# Nanobody mutations against dynein light chain Tctex-type 1

Target, dynein light chain Tctex-type 1 from Spirurina: MMSDTYPVENSASHLVPLSQEVQTISKEALDNIIGNSPYWHVTTNQWSQQAVETITTNLVKLNKPYKYIVTCVIMQTNTGAGLSVSSTCYWDKATDLSFTVRWENKAVVTIVNVFAVAI

Starting nanobody, numbered sequentially along the chain: QVQLVESGGGSVQAGGSLRLSCVASGDTSNINAAGWFRQAPGKEREGVAALEVQTGTTYYADSVKGRFTVSLDNAKNTVYLQMNSLKPEDTALYYCAANVLTRDSDGNYKVEFYWGQGTQVTVSA

Folding the sequences together gives this model.
Amino acid sequence: MMSDTYPVENSASHLVPLSQEVQTISKEALDNIIGNSPYWHVTTNQWSQQAVETITTNLVKLNKPYKYIVTCVIMQTNTGAGLSVSSTCYWDKATDLSFTVRWENKAVVTIVNVFAVAI
Amino acid sequence: QVQLVESGGGSVQAGGSLRLSCVASGDTSNINAAGWFRQAPGKEREGVAALEVQTGTTYYADSVKGRFTVSLDNAKNTVYLQMNSLKPEDTALYYCAANVLTRDSDGNYKVEFYWGQGTQVTVSA
């Protein structure tokens, strides 16, 4: 369990919630990486790797006192298969945060999870 | 910018074979994957076969596995689709496709998807 001594978001950063920044960063990354592309099995592993790298990089640029863990799941939408994604962690409920972002186009649904663990 | 030009389509009897070609031109050095989609009348466009350029790894739709082969000639910037044991349900407009991966100055990935014009394949019973 991370300790209660990890820093919390300072007062200047409360004007833009981390949840909104995560949503914006994640959706812009997926728009640029996947866009209106069709499902293409050859590229989906690369899309997910590129997404988590881009999202993490842009979260770090916010200069907030967090470590980030980012996951990305991509599934084709028109196969009749369902998608269910869950996550959990054991952490400091007072300081640590988690976010889920859903993104889709005609061909794929993508789920991004971001865990922000206070430093 | 990438341009893709297909050729080799036509009409063939069931059980026959055709070979499609797709020549890539322009800024081809960043092509990450290349391959083939098809669209039959009234259906959505579907992936048929693809090749990852760096590794040579190939992927096939279940409906064509064992009958179709995708390959790349890097010297000619040409992607081929060898289609054997053709069936009437393979009738479709076949599109060459390429996925281009670039990285901007901030380190963000940019992915672009290019299509050819399509070449018709008709398989009669």

Every structure and binding outcome here is a computational prediction, not a measurement.

## A33N and D106S

The binder's A33, in CDR1, rests against target W40 and V42, while D106, in CDR3, makes a backbone hydrogen bond to target K61. Modelling A33N with D106S gives improved binding over the starting design, and this variant becomes the incumbent.

Both positions keep their contacts, and N33 adds a hydrogen bond to target Q46. That bond may help, but the mutations are not tested separately and neighbouring contacts also shift.

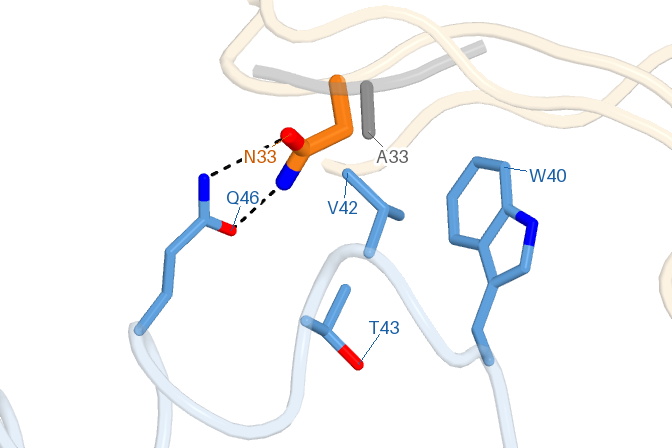
A33N beside target W40, V42, T43 and Q46, with the old side chain gray, the new one orange and target residues blue. Here and below, any dashes link polar atoms that lie close in one sampled model; a bond that most other predictions lack is treated as absent in the text.

## V111N

In CDR3, V111 pairs backbone to backbone with target N32 and leans on target I33. The thing to know about V111N is that it strengthens the predicted interaction, so it is carried forward.

Asparagine preserves the pairing and adds hydrogen bonds to target Q50 and the backbone of I33. Its amide probably satisfies polar groups that valine cannot.

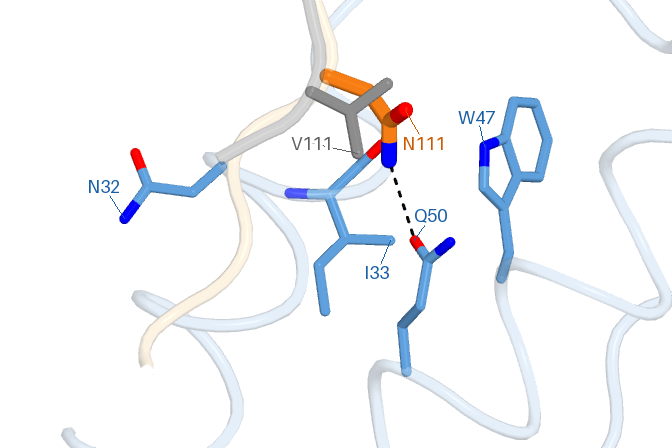
V111N with target N32, I33, W47 and Q50.

## N33V and N111Y

The binder's N33 hydrogen-bonds to target Q46, and N111 to target Q50 and the I33 backbone. The variant with N33V and N111Y should, by prediction, bind far less tightly than the incumbent and is set aside.

V33 lies against target W40, V42 and T43, and Y111 against I33 and W47, but those side-chain hydrogen bonds disappear. Binder Y109 also loses its I33 contact and its bond to target E53. Crowding by the new ring is plausible, though neither mutation is isolated.

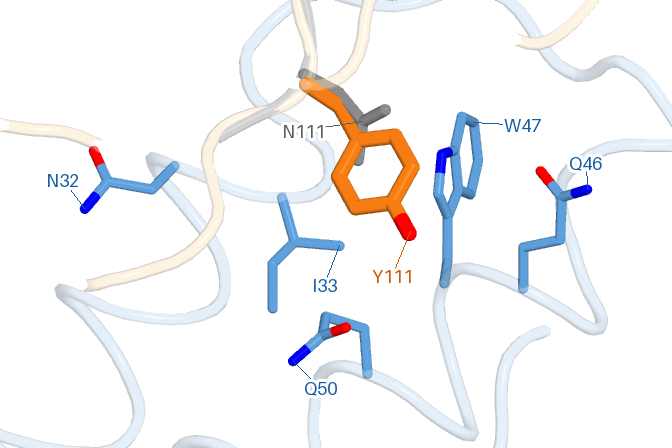
N111Y with target N32, I33, Q46, W47 and Q50.

## A50G and Y59F

In CDR2, A50 touches target W40 and V42, and Y59 touches V42. With A50G and Y59F, the modelled binder may well bind about as before, and the incumbent stays.

Glycine only grazes the target, F59 meets both H41 and V42, and binder A49 gains a backbone hydrogen bond to W40. Small gains and losses may cancel.

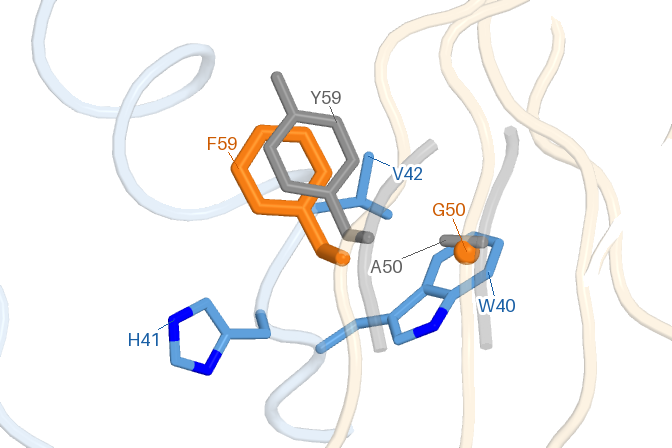
Y59F and A50G with target W40, H41 and V42.

## E52Q, R103K, Y109E and N111M

In CDR2, E52 hydrogen-bonds to target Q46. In CDR3, R103 forms a salt bridge with target E53, Y109 covers target I33, Q50 and E53 while bonding to E53, and N111 bonds to Q50 and the I33 backbone. Provided E52Q, R103K, Y109E and N111M are all present, the binder's predicted hold loosens greatly, so none is kept.

Q52 merely touches Q46, K103 has no stable partner, and E109 makes only a hydrogen bond to Q50. M111 retains the backbone pairing and touches I33, without asparagine's side-chain bonds. With so much lost together, no single mutation can be blamed.

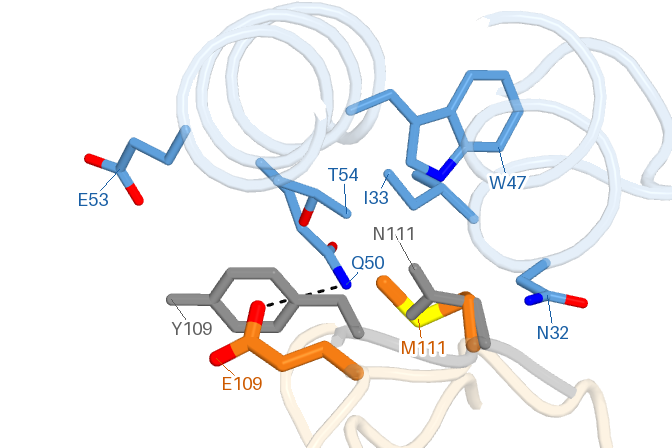
N111M and Y109E with target N32, I33, W47, Q50, E53 and T54.

## Y59M and L101F

The binder's Y59 sits against target V42, and L101, in CDR3, just brushes target Q50. Predicted binding after Y59M and L101F is worse than that of the incumbent, which stands.

M59 reaches target H41 as well as V42, and F101 settles against Q50, but the binder's own N32 loses its hydrogen bond to target Q46. That loss may outweigh the added contact; either mutation could be responsible.

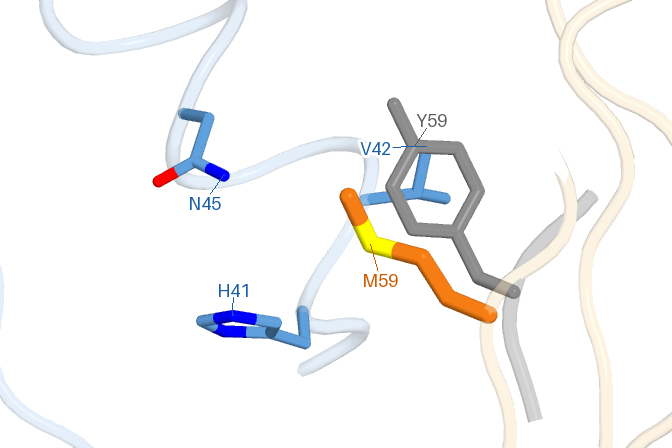
Y59M with target H41, V42 and N45.

## N108L

In CDR3, N108 touches target T54 and hydrogen-bonds to target N58. The model's result for N108L is impaired binding, so asparagine stays.

Leucine gives up both partners and lies against target N32 instead. It is similar in size but has no amide, which suggests that the bond to N58 helps anchor this loop.

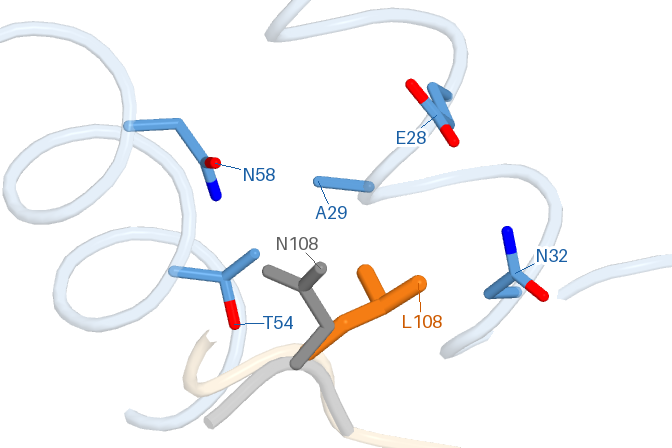
N108L with target E28, A29, N32, T54 and N58.

## G107A

G107, in CDR3, has only a glancing contact with target T54. The point about G107A is that it leaves predicted binding about the same, and it is not adopted.

Alanine touches target E53 and T57 and makes a backbone hydrogen bond to T54, while binder S106 gains a bond to target K61. These contacts do not explain the lack of improvement.

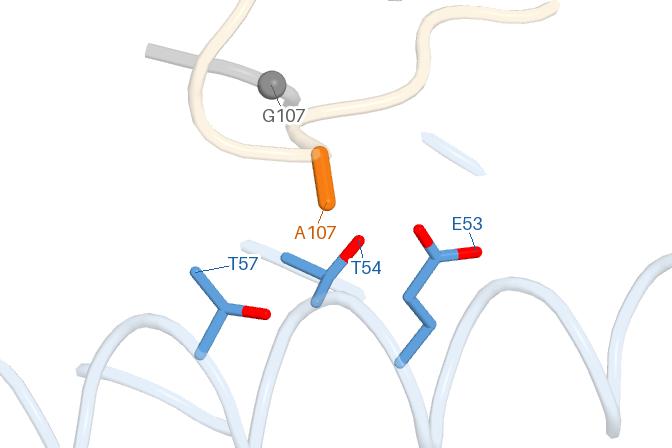
G107A with target E53, T54 and T57.

## G35D

G35, in CDR1, lies just within reach of target W40. The G35D variant is expected to bind less tightly than the incumbent and is dropped.

Aspartate scarcely meets target W40 and T43. Meanwhile binder N33 comes off W40 and V42, and binder N32 loses its bond to target Q46. A charged side chain here probably disturbs how CDR1 sits.

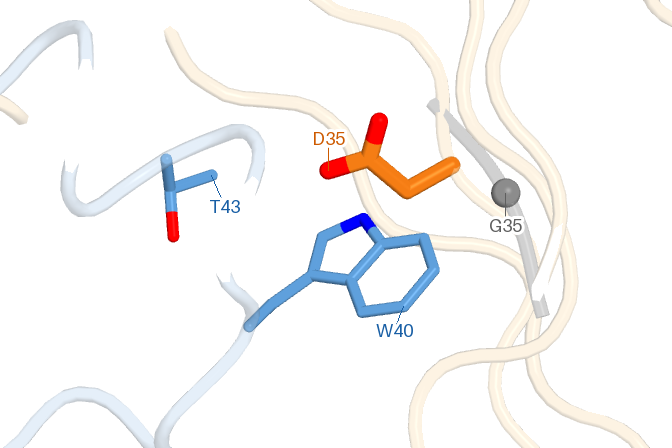
G35D with target W40 and T43.

## Y109R

The binder's Y109 spans target I33, Q50 and E53 and hydrogen-bonds to E53. With Y109R, the modelled binder may well bind far less avidly, and the incumbent is unchanged.

Arginine still touches Q50 and forms a salt bridge with E53, but it leaves I33, as glutamate did. Nonpolar contact with I33 appears to matter more than pairing charges.

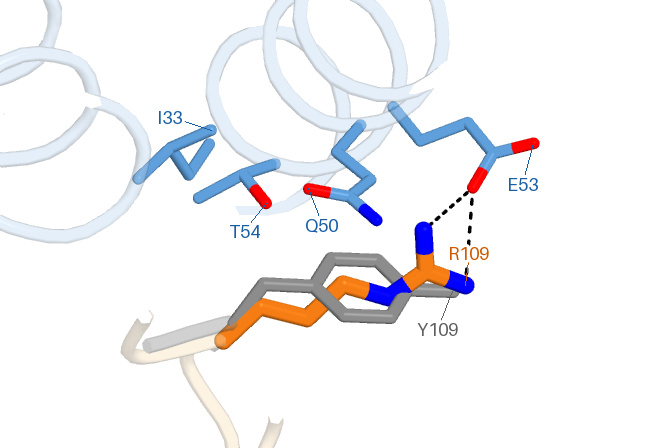
Y109R with target I33, Q50, E53 and T54.

## Y109P

The same tyrosine, covering target I33, Q50 and E53, now becomes proline. Provided Y109P is present, the binder's computed hold tightens, making this variant the incumbent.

Proline sits against target I33 and T54, so the bond to E53 seems dispensable. Its compact ring keeps the nonpolar contact that both charged replacements lose, and it may also stiffen CDR3 in a suitable shape.

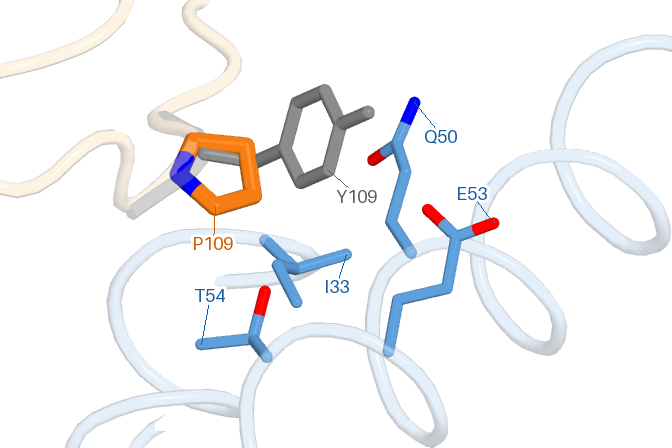
Y109P with target I33, Q50, E53 and T54.

## N33V, N99Q, V100T and E112D

The binder's N33 touches target W40 and V42 and bonds to Q46. In CDR3, N99 only skims target W40 and T43, while V100 and E112 have no lasting target contact. Predicted binding after N33V, N99Q, V100T and E112D is better than that of the incumbent, and all are carried forward.

V33 covers W40, V42 and T43. The longer Q99 lies against T43 and hydrogen-bonds to target Q46 and W47, while T100 and D112 stay off the target. Binder A97 gains contact with W40, and binder E52 loses its bond to Q46. Glutamine may be taking over the polar role at Q46, which could explain why valine is acceptable here, but this variant cannot assign credit.

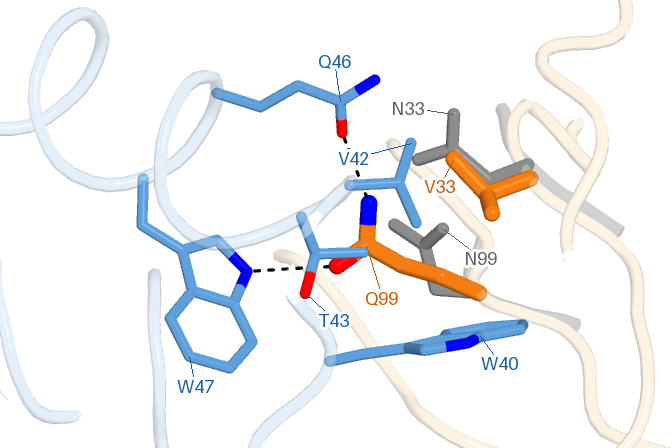
N33V and N99Q with target W40, V42, T43, Q46 and W47.

## G35R

The binder's G35 again makes only faint contact with target W40. Modelling G35R gives severely impaired binding, so glycine remains.

Arginine reaches target T43, but binder V33 loses W40, V42 and T43. Since either charge at position 35 costs residue 33 its packing, the likely problem is lack of room.

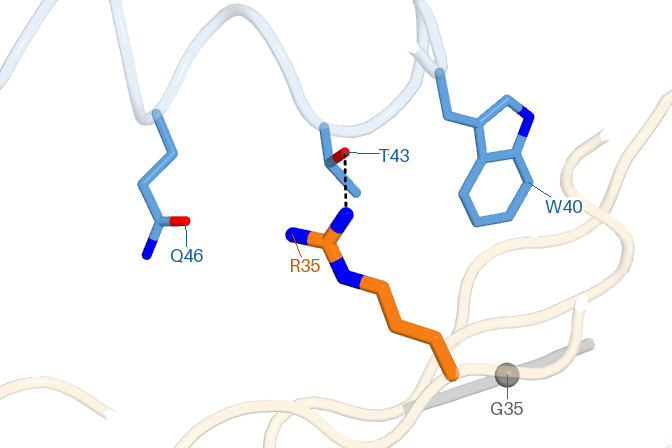
G35R with target W40, T43 and Q46.

## Q99V and K110S

In CDR3, Q99 touches target T43 and bonds to Q46 and W47, while K110 rests on target N32. What matters about Q99V with K110S is that the pair weakens the predicted interaction, and neither is retained.

V99 contacts only target W40, and S110 hardly reaches N32. The missing glutamine bonds are a likely cause, although shortening the lysine may contribute.

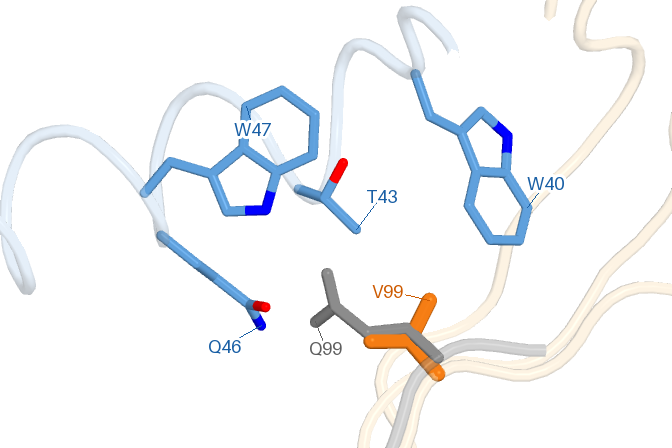
Q99V with target W40, T43, Q46 and W47.

## V33A, E52F, Q99N and N111V

The binder's V33 covers target W40, V42 and T43, and E52 touches V42. Q99 bonds to target Q46 and W47, and N111 to target Q50 and the I33 backbone. The variant with V33A, E52F, Q99N and N111V should bind less tightly than the incumbent in the model, and is discarded.

F52 spreads across V42, T43 and Q46, but A33 and N99 touch only W40. V111 keeps the backbone pairing and I33 contact without side-chain bonds. The ring apparently cannot offset returning the other positions to their starting residues.

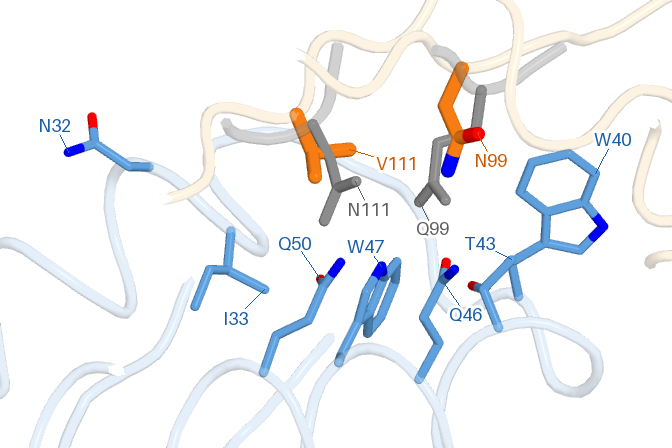
N111V and Q99N with target N32, I33, W40, T43, Q46, W47 and Q50.

## Q99Y

The binder's Q99 lies on target T43 and links Q46 and W47 through hydrogen bonds. With Q99Y, the binder may well bind much less avidly in the model, so the incumbent holds.

Tyrosine touches T43 and W47 and still bonds to W47, but the Q46 bond is gone and binder V33 loses T43. The ring is probably too bulky, whereas asparagine and valine seem too short to make glutamine's bonds.

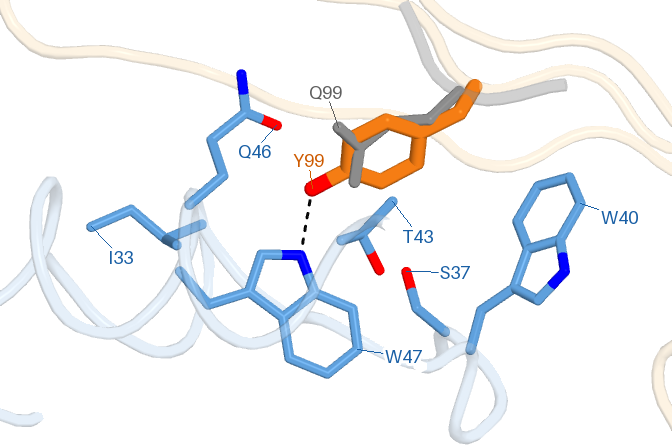
Q99Y with target I33, S37, W40, T43, Q46 and W47.

## The final design

The best design carries A33V, N99Q, V100T, D106S, Y109P, V111N and E112D. It is predicted to bind far better than the start, with a confidently modelled interface.

Final sequence: QVQLVESGGGSVQAGGSLRLSCVASGDTSNINVAGWFRQAPGKEREGVAALEVQTGTTYYADSVKGRFTVSLDNAKNTVYLQMNSLKPEDTALYYCAAQTLTRDSSGNPKNDFYWGQGTQVTVSA

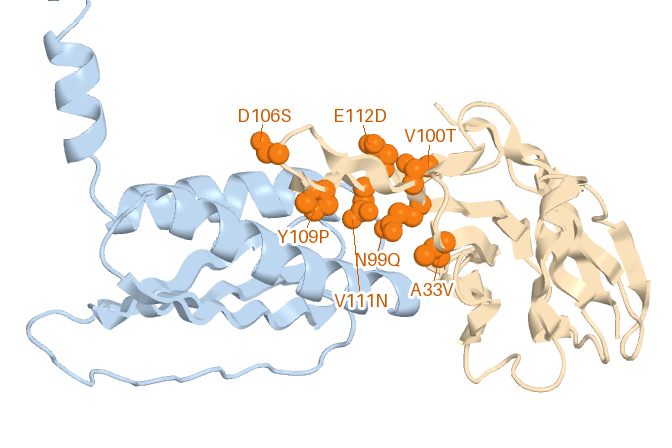
The whole final complex, with the target pale blue, the binder pale orange and side chains that differ from the start as orange spheres.

## What the target wants

The predictions favor nonpolar cover for the target's stretch from S37 to T43, especially P38, W40 and V42. Binder V33, A50, Y59, A97 and F113 supply it, along with framework F37 and W115.

Along the target's helices, they favor amides of the right reach: binder Q99 for Q46 and W47, N108 for N58, and N111 for Q50 and the I33 backbone. Position 111 also pairs backbones with target N32, and position 109 does best with compact proline against I33. The individual contributions of V33, T100, S106 and D112 remain unresolved.

The predictions disfavor replacing binder G35 with a charged residue, putting charge at 109, and trading those amides for hydrophobic or aromatic side chains. Added contact alone is a poor guide, particularly when a larger residue costs its neighbours their packing or hydrogen bonds.